An antibody Fv against a Ner winged helix-turn-helix domain

The target is a protein from Erythrobacteraceae containing a Ner winged helix-turn-helix DNA-binding domain, and the sequence used may cover only that domain.

Target: MEQHDHIKWLLRTKGTSLSEIAKSLGLSPTGVTQVSKGRARSKRVENAIAEATGLKPSQLWPEKYPQHAETN

The site comprises helical residues from His6 to Lys14, Glu20 to Ser24 and Ala48 to Thr53, together with the loop residues Gly15, Thr16, Gly54 and Leu55. The binder is an antibody Fv.

Starting design: VH: QVQLQQPGAELVKPGASVKLSCKASGYTFTRYLTHWVKQRPGRGLEWIGRINNGNGRTAYNEKFKSKATLQVDKPSSTAYMQLSSLTSEDSAVYYCARESLFTPNPMDYWGQGTTLTVSS VL: QAVVTQESALTTSPGETVTLTCRSSTGAVTYNNLANWVQEKPDHLFTGLIGGTSNRVPGVPARFSGSLIGDKAALTITGGQTEDEAIYFCALRYNIGLVFGGGTKLTVL

In silico complex, binder last:
């Protein structure tokens, strides 16, 4: 399962979505989706997704956080 | 200060319906989920369901799907759970608890519970 | 139907470290189960301690920590105190629902 699909599932368990996170941040849904897929970087969006899913950014995007993923 | 206020007790007859309330204060209601939890006398907790206070979307434990209906009233910051077709099996303490939509917090604050007694 | 299992009772002493565990009938507990730990004190006083396996609720004392140990979620109390005497429930997330364990009564003597 791709991590983006997992993120969408976790948000659904809270009755929310990436679109709702984008709205709360004042950002486009497209931009937030690209960050979720790991195709773009934004600390602000990454932290918002991590908080809403209950996971750390290093657990969601291990390749983007090398200090936390060095044993992969 | 964060509070979830619930009535202390409800006494109802078998076959009736009841609507339990959970009035929130001290936080931005629409940024939270409200969970409902059943505790049978003695011990144990059963998750009934949750509602997103901002958009009204619900999820239920399948066991309670035909028993419970969750609603919110945003202007009064109050969550409701209606229980239908009451039997003695529904006698329990019922809690509401909040969960943040936007932080990794658990169900951090709980109401004190409503003791529901279903009696002839 | 998933069953979540906890020790029914544990005893510790002030200053000691105790670990409570939370097992899933469906297999190993992972971070995706978003383990939650909740404390119940007398008069139905429930408070959340840990969410998302290891994220401490603001204001919860640092002696409470959450982790995965082997196949289970764990709540560790490092340097336990007499006020930590309580019942501790874990909850595991499956799909969009939660399943609570039976609770662990912790006695501090």

Binder residues are marked HC (heavy chain) or LC (light chain) and numbered sequentially along each chain; unmarked residues are the target's. Each step edits the parent sequence, the best design so far. All structures and outcomes are computed, and none has been tested by experiment.

Step 1. HC E99D ranks worse than the starting design. The edit shortens an acidic side chain in CDR-H3 by one methylene. Neither design is placed reliably on the target, so contacts cannot explain the loss.

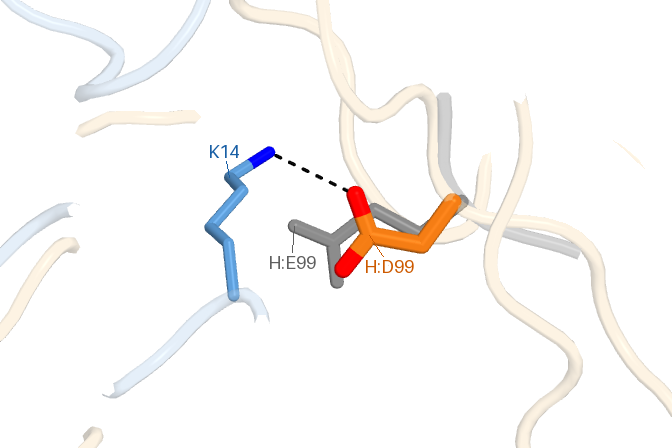
HC E99D near Lys14, with the old side chain gray, the new one orange and target residues blue. In every panel, a dashed line is a polar contact in that particular model; the description keeps to bonds found in a majority of the models.

Step 2. HC P104A is predicted to improve binding and is carried forward. The complex is now modelled with confidence, and HC Ala104 in CDR-H3 forms a backbone-to-backbone hydrogen bond with Glu51. Proline restricts the main chain and lacks an amide hydrogen, so its removal plausibly lets the loop meet this helix.

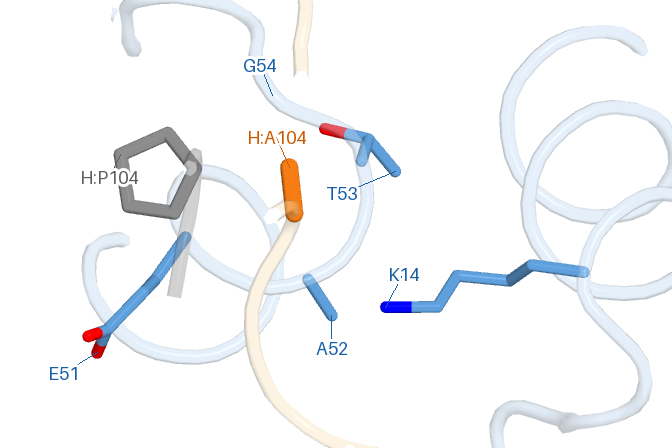
HC P104A with Lys14, Glu51, Ala52, Thr53 and Gly54.

Step 3. HC F102Y with LC L34I is disfavored by the calculation. In the parent sequence, HC Phe102 rests against Glu20, Ile21 and Ser24, while LC Leu34 in CDR-L1 grazes Leu10, Thr13 and Thr53. The variant has no dependable pose. The added hydroxyl may suit that patch poorly, but either edit could be responsible.

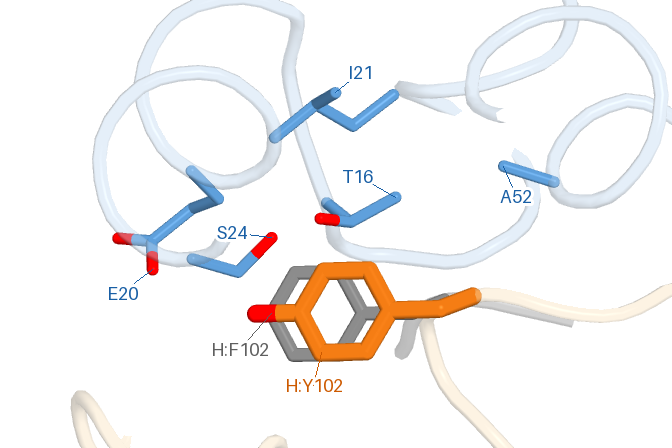
HC F102Y with Thr16, Glu20, Ile21, Ser24 and Ala52.

Step 4. HC L101Y gives a predicted loss. The leucine, in CDR-H3, packs against Thr16, and with tyrosine the placement becomes uncertain. A broad, rigid ring may be hard to fit beside this target loop.

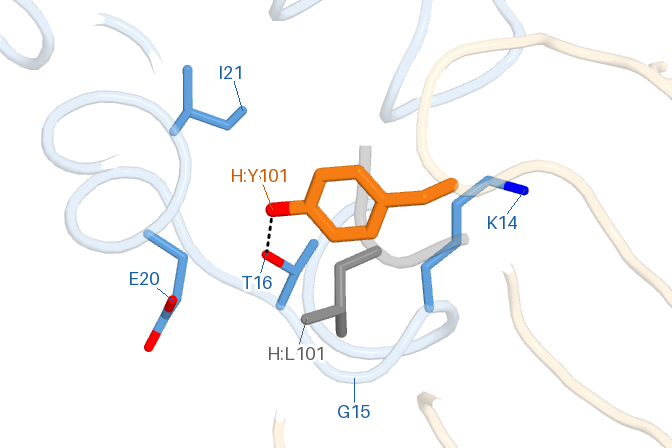
HC L101Y with Lys14, Gly15, Thr16, Glu20 and Ile21.

Step 5. HC T103L leaves the ranking about the same, and the parent sequence stands. Both threonine and leucine hydrogen-bond to Lys14 through their backbone, which may explain why this CDR-H3 position tolerates the swap. Leucine adds packing against Glu51 without evident benefit.

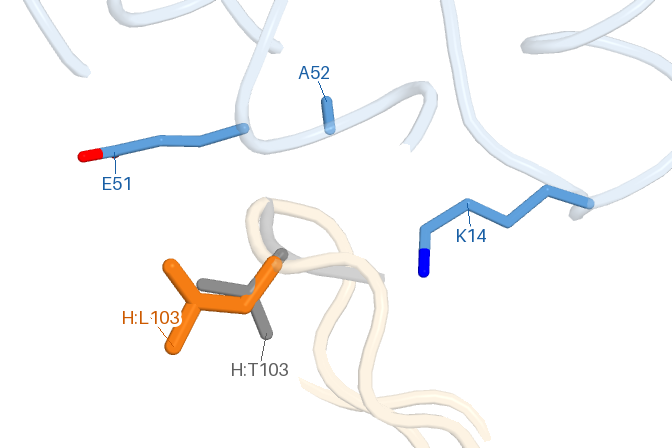
HC T103L with Lys14, Glu51 and Ala52.

Step 6. LC L34A makes little difference to predicted binding and is not kept. Alanine gives up the leucine's glancing contacts with Leu10, Thr13 and Thr53, suggesting that they contribute little at this stage.

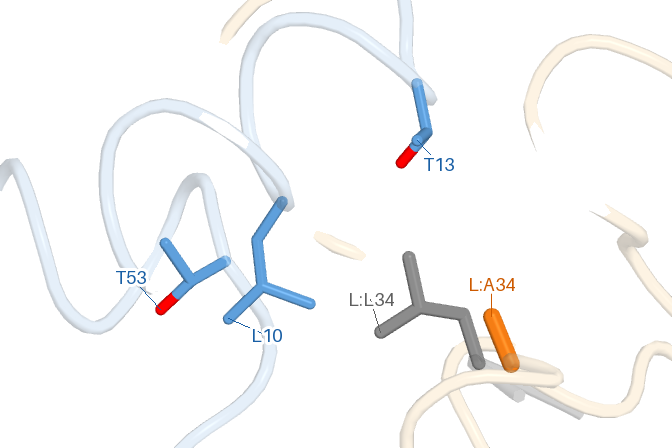
LC L34A with Leu10, Thr13 and Thr53.

Step 7. HC A104N with LC L34Q ranks level with the parent sequence, which is retained. The pose shifts: HC Asn104 trades the Glu51 bond for light contact with Lys14 and Thr53 to Leu55, and LC Gln34 brushes Trp9 and Leu10. HC Leu33 moves from Gly15 to Lys14, while HC Asn52 and HC Asn55 bond to the backbones of Lys14 and Gly15, respectively. HC Leu101 loses its packing on Thr16, and HC Phe102 its packing on Glu20. Gains and losses appear to cancel.

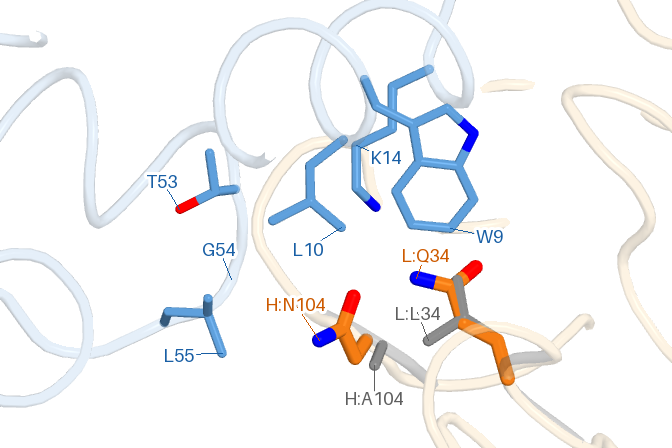
HC A104N and LC L34Q with Trp9, Leu10, Lys14 and Thr53 to Leu55, the old binder laid onto the new pose.

Step 8. HC N52I makes binding less likely, by the model. The asparagine, in CDR-H2, hydrogen-bonds to the backbone of Gly15. An isoleucine side chain cannot do so, and no reliable pose remains.

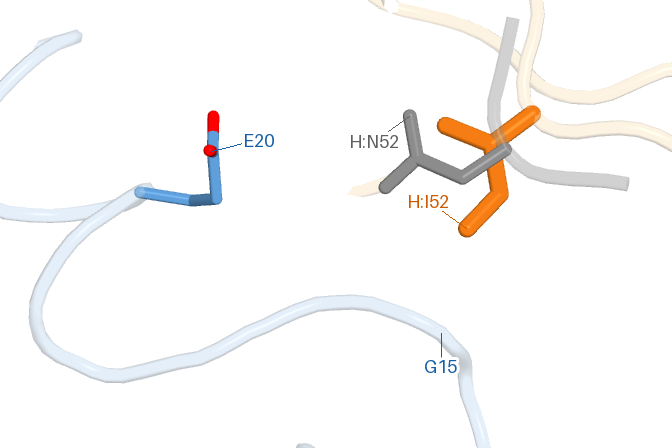
HC N52I with Gly15 and Glu20.

Step 9. HC N52L produces a large predicted loss. Leucine is closer to asparagine in shape, yet it too lacks a group to bond with Gly15 and leaves the placement uncertain. Both results suggest that the position needs a polar side chain.

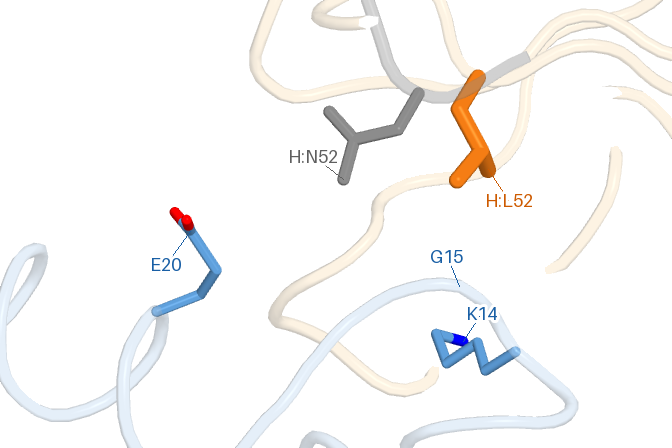
HC N52L with Lys14, Gly15 and Glu20.

Step 10. HC E99D with LC R93Y ranks far better and becomes the parent sequence. HC Asp99 keeps the salt bridge that glutamate makes with Lys14. In CDR-L3, LC Arg93 packs on Thr13 and Lys14 and bonds to the Thr13 backbone, whereas the tyrosine keeps only the Thr13 packing. Elsewhere, HC Asn52 switches from Gly15 to Glu20, and LC Tyr31 gains packing on Leu10 and a bond to the Thr53 backbone. Removing a positive charge beside Lys14 may help. However, neither edit is tested alone on this background, so the credit belongs to the pair, even though HC E99D ranks worse in step 1.

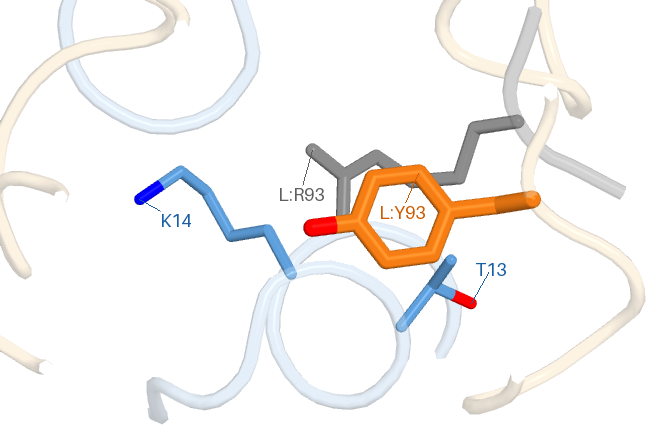
LC R93Y with Thr13 and Lys14.

Step 11. HC S100H brings a predicted gain and is carried forward. Serine and histidine make the same backbone hydrogen bond from CDR-H3 to Lys14, so the residue's own contacts do not explain the result. HC Arg57 in CDR-H2 gains a salt bridge with Glu20, hinting at an indirect effect on how the loops sit.

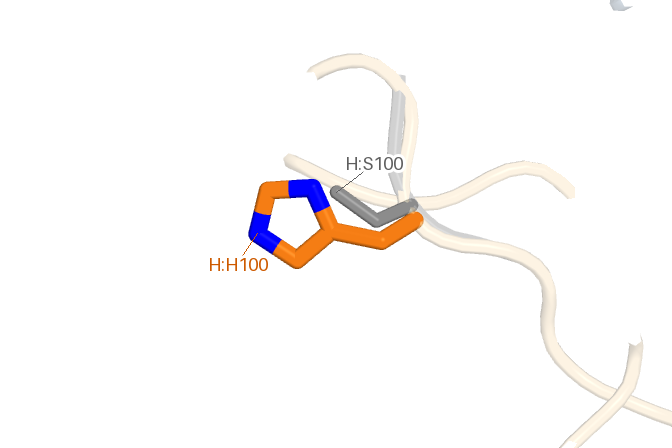
Close-up of HC S100H, with no target residue near enough to be drawn.

Step 12. HC L101F with LC N55E is strongly disfavored by the calculation. HC Leu101 packs on Thr16 and bonds to it through the main chain, and LC Asn55 in CDR-L2 lies against Gly54. The variant cannot be placed with confidence. Trouble with a ring would agree with step 4, but the new negative charge may also matter.

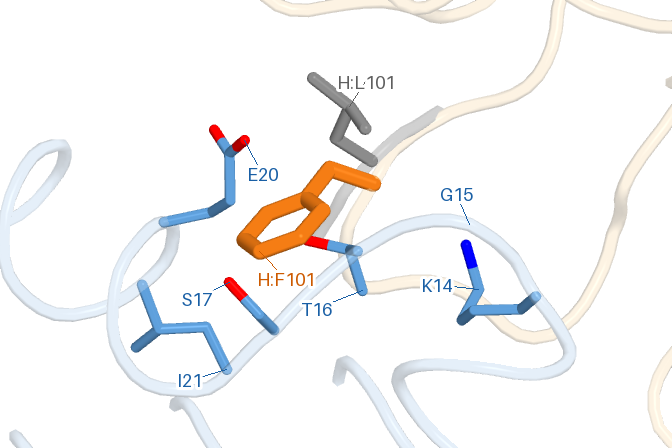
HC L101F with Lys14 to Ser17, Glu20 and Ile21, the variant laid onto the earlier design's pose.

Step 13. HC L101Q is neutral in the calculation and is not kept. Glutamine still packs on Thr16 and hydrogen-bonds to it. HC Asn52 regains its bond to the Gly15 backbone, while HC Arg57 loses its salt bridge with Glu20. Evidently the side chain beside Thr16 need not be hydrophobic.

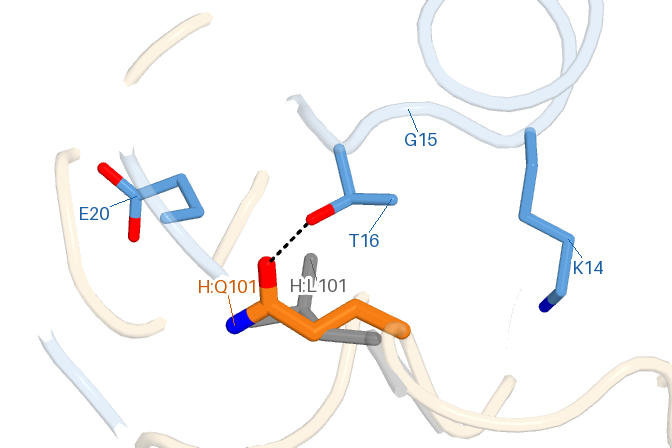
HC L101Q with Lys14, Gly15, Thr16 and Glu20.

Step 14. With HC L101R, the ranking hardly moves, and leucine stays. Arginine keeps the main-chain bond to Thr16 and replaces the packing there with a salt bridge to Glu20. HC Asn55 loses its own bond to Glu20, so the carboxylate may simply be exchanging partners.

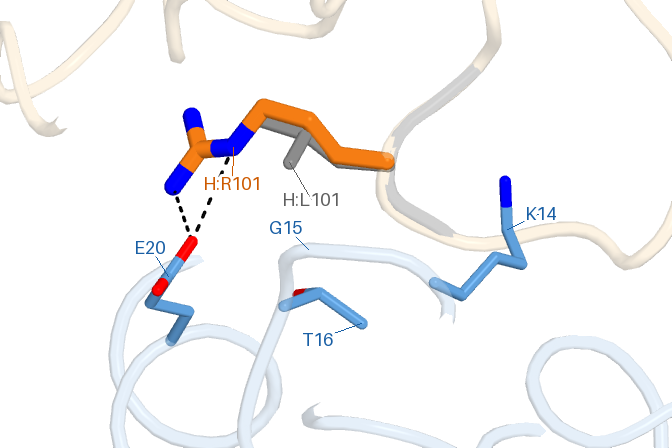
HC L101R with Lys14, Gly15, Thr16 and Glu20.

Step 15. HC L101E is predicted to impair binding severely. Glutamate loses the leucine's hold on Thr16 and only skims that residue and Lys14. HC Asn55 and HC Arg57 both release Glu20. As in step 7, HC Leu33 and HC Asn52 engage Lys14, and HC Asn55 engages Gly15. Since the similarly shaped glutamine is tolerated, repulsion from Glu20 is the likely cause.

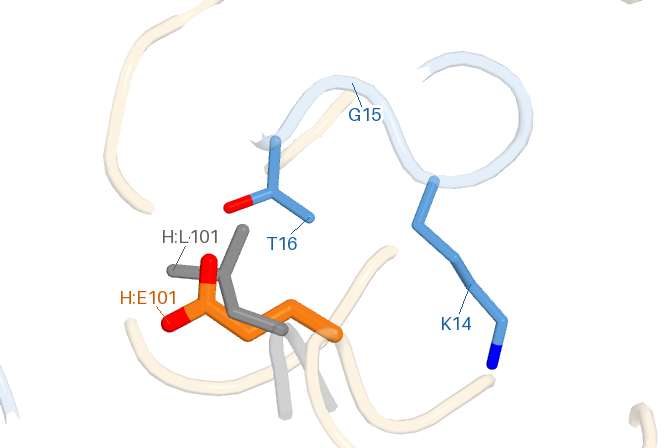
HC L101E with Lys14, Gly15 and Thr16.

Step 16. LC I96N ranks worse. The isoleucine, in CDR-L3, packs against Arg12, whereas asparagine makes only marginal contact with Arg12 and Thr13. LC Tyr31 also loses its packing on Leu10 and its bonds to the Thr53 and Gly54 backbones. Nonpolar contact with Arg12 may steady this whole side of the interface.

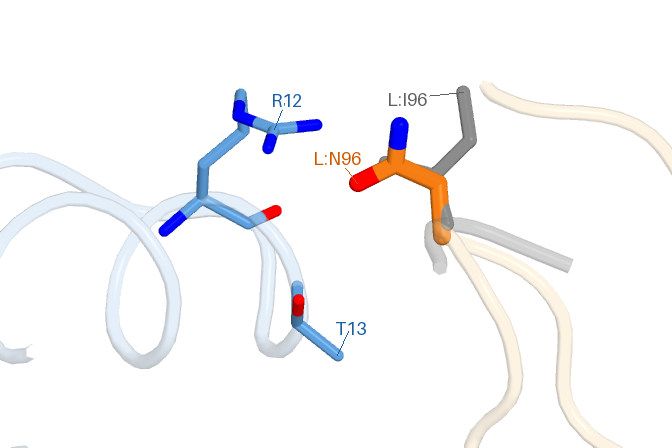
LC I96N with Arg12 and Thr13.

Step 17. HC R50Q is far less likely to bind, by the model. The arginine reaches from CDR-H2 to hydrogen-bond with the backbones of Arg12, Thr13 and Lys14, at the end of a helix where exposed carbonyls suit a positive donor. The shorter, neutral glutamine only grazes Lys14 and Gly15, probably lacking the reach and donors to substitute. LC Asn32 gains packing on Leu10, but HC Leu33 loses Gly15, and LC Tyr31 loses Leu10 and its Thr53 bond.

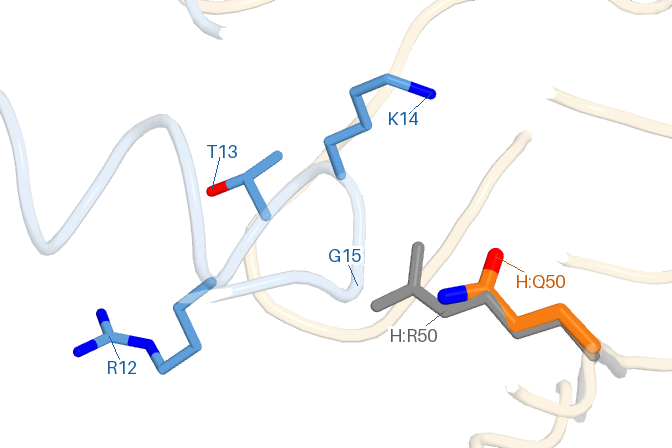
HC R50Q with Arg12, Thr13, Lys14 and Gly15.

The best design is that of step 11, carrying HC E99D/S100H/P104A and LC R93Y. It ranks far better than the start and has a confidently predicted interface.

Final design: VH: QVQLQQPGAELVKPGASVKLSCKASGYTFTRYLTHWVKQRPGRGLEWIGRINNGNGRTAYNEKFKSKATLQVDKPSSTAYMQLSSLTSEDSAVYYCARDHLFTANPMDYWGQGTTLTVSS VL: QAVVTQESALTTSPGETVTLTCRSSTGAVTYNNLANWVQEKPDHLFTGLIGGTSNRVPGVPARFSGSLIGDKAALTITGGQTEDEAIYFCALYYNIGLVFGGGTKLTVL

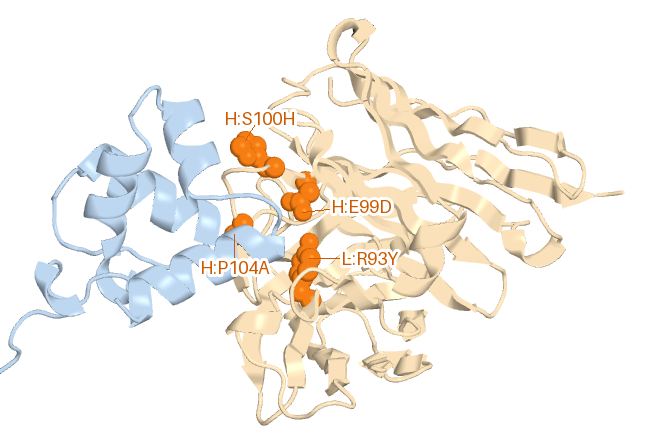
The whole final complex, with the target pale blue, the binder pale orange and the side chains that differ from the start as orange spheres.

The predictions favor a binder that surrounds the helix end and loop from Arg12 to Thr16. Arginine at HC 50 bonds to the target backbone, while an acid at HC 99 and the main chain at HC 100 and HC 103 hold Lys14. Glu20 takes polar or positive partners in HC Asn52, HC Asn55 and HC Arg57. HC Phe102 covers Ile21 and Ser24, and alanine is preferred to proline at HC 104, where the backbone meets Glu51. On the light chain, the calculation favors nonpolar LC Ile96 against Arg12 and, paired with HC Asp99, LC Tyr93 against Thr13. LC Tyr31 spans Leu10 and Thr53 to Leu55, though it is never edited.

There is some latitude at HC 103 and LC 34, and HC 101 accepts leucine, glutamine or arginine. The predictions argue against an acid or an aromatic ring at HC 101, aliphatic side chains at HC 52, a short polar one at LC 96, and giving up the arginine at HC 50.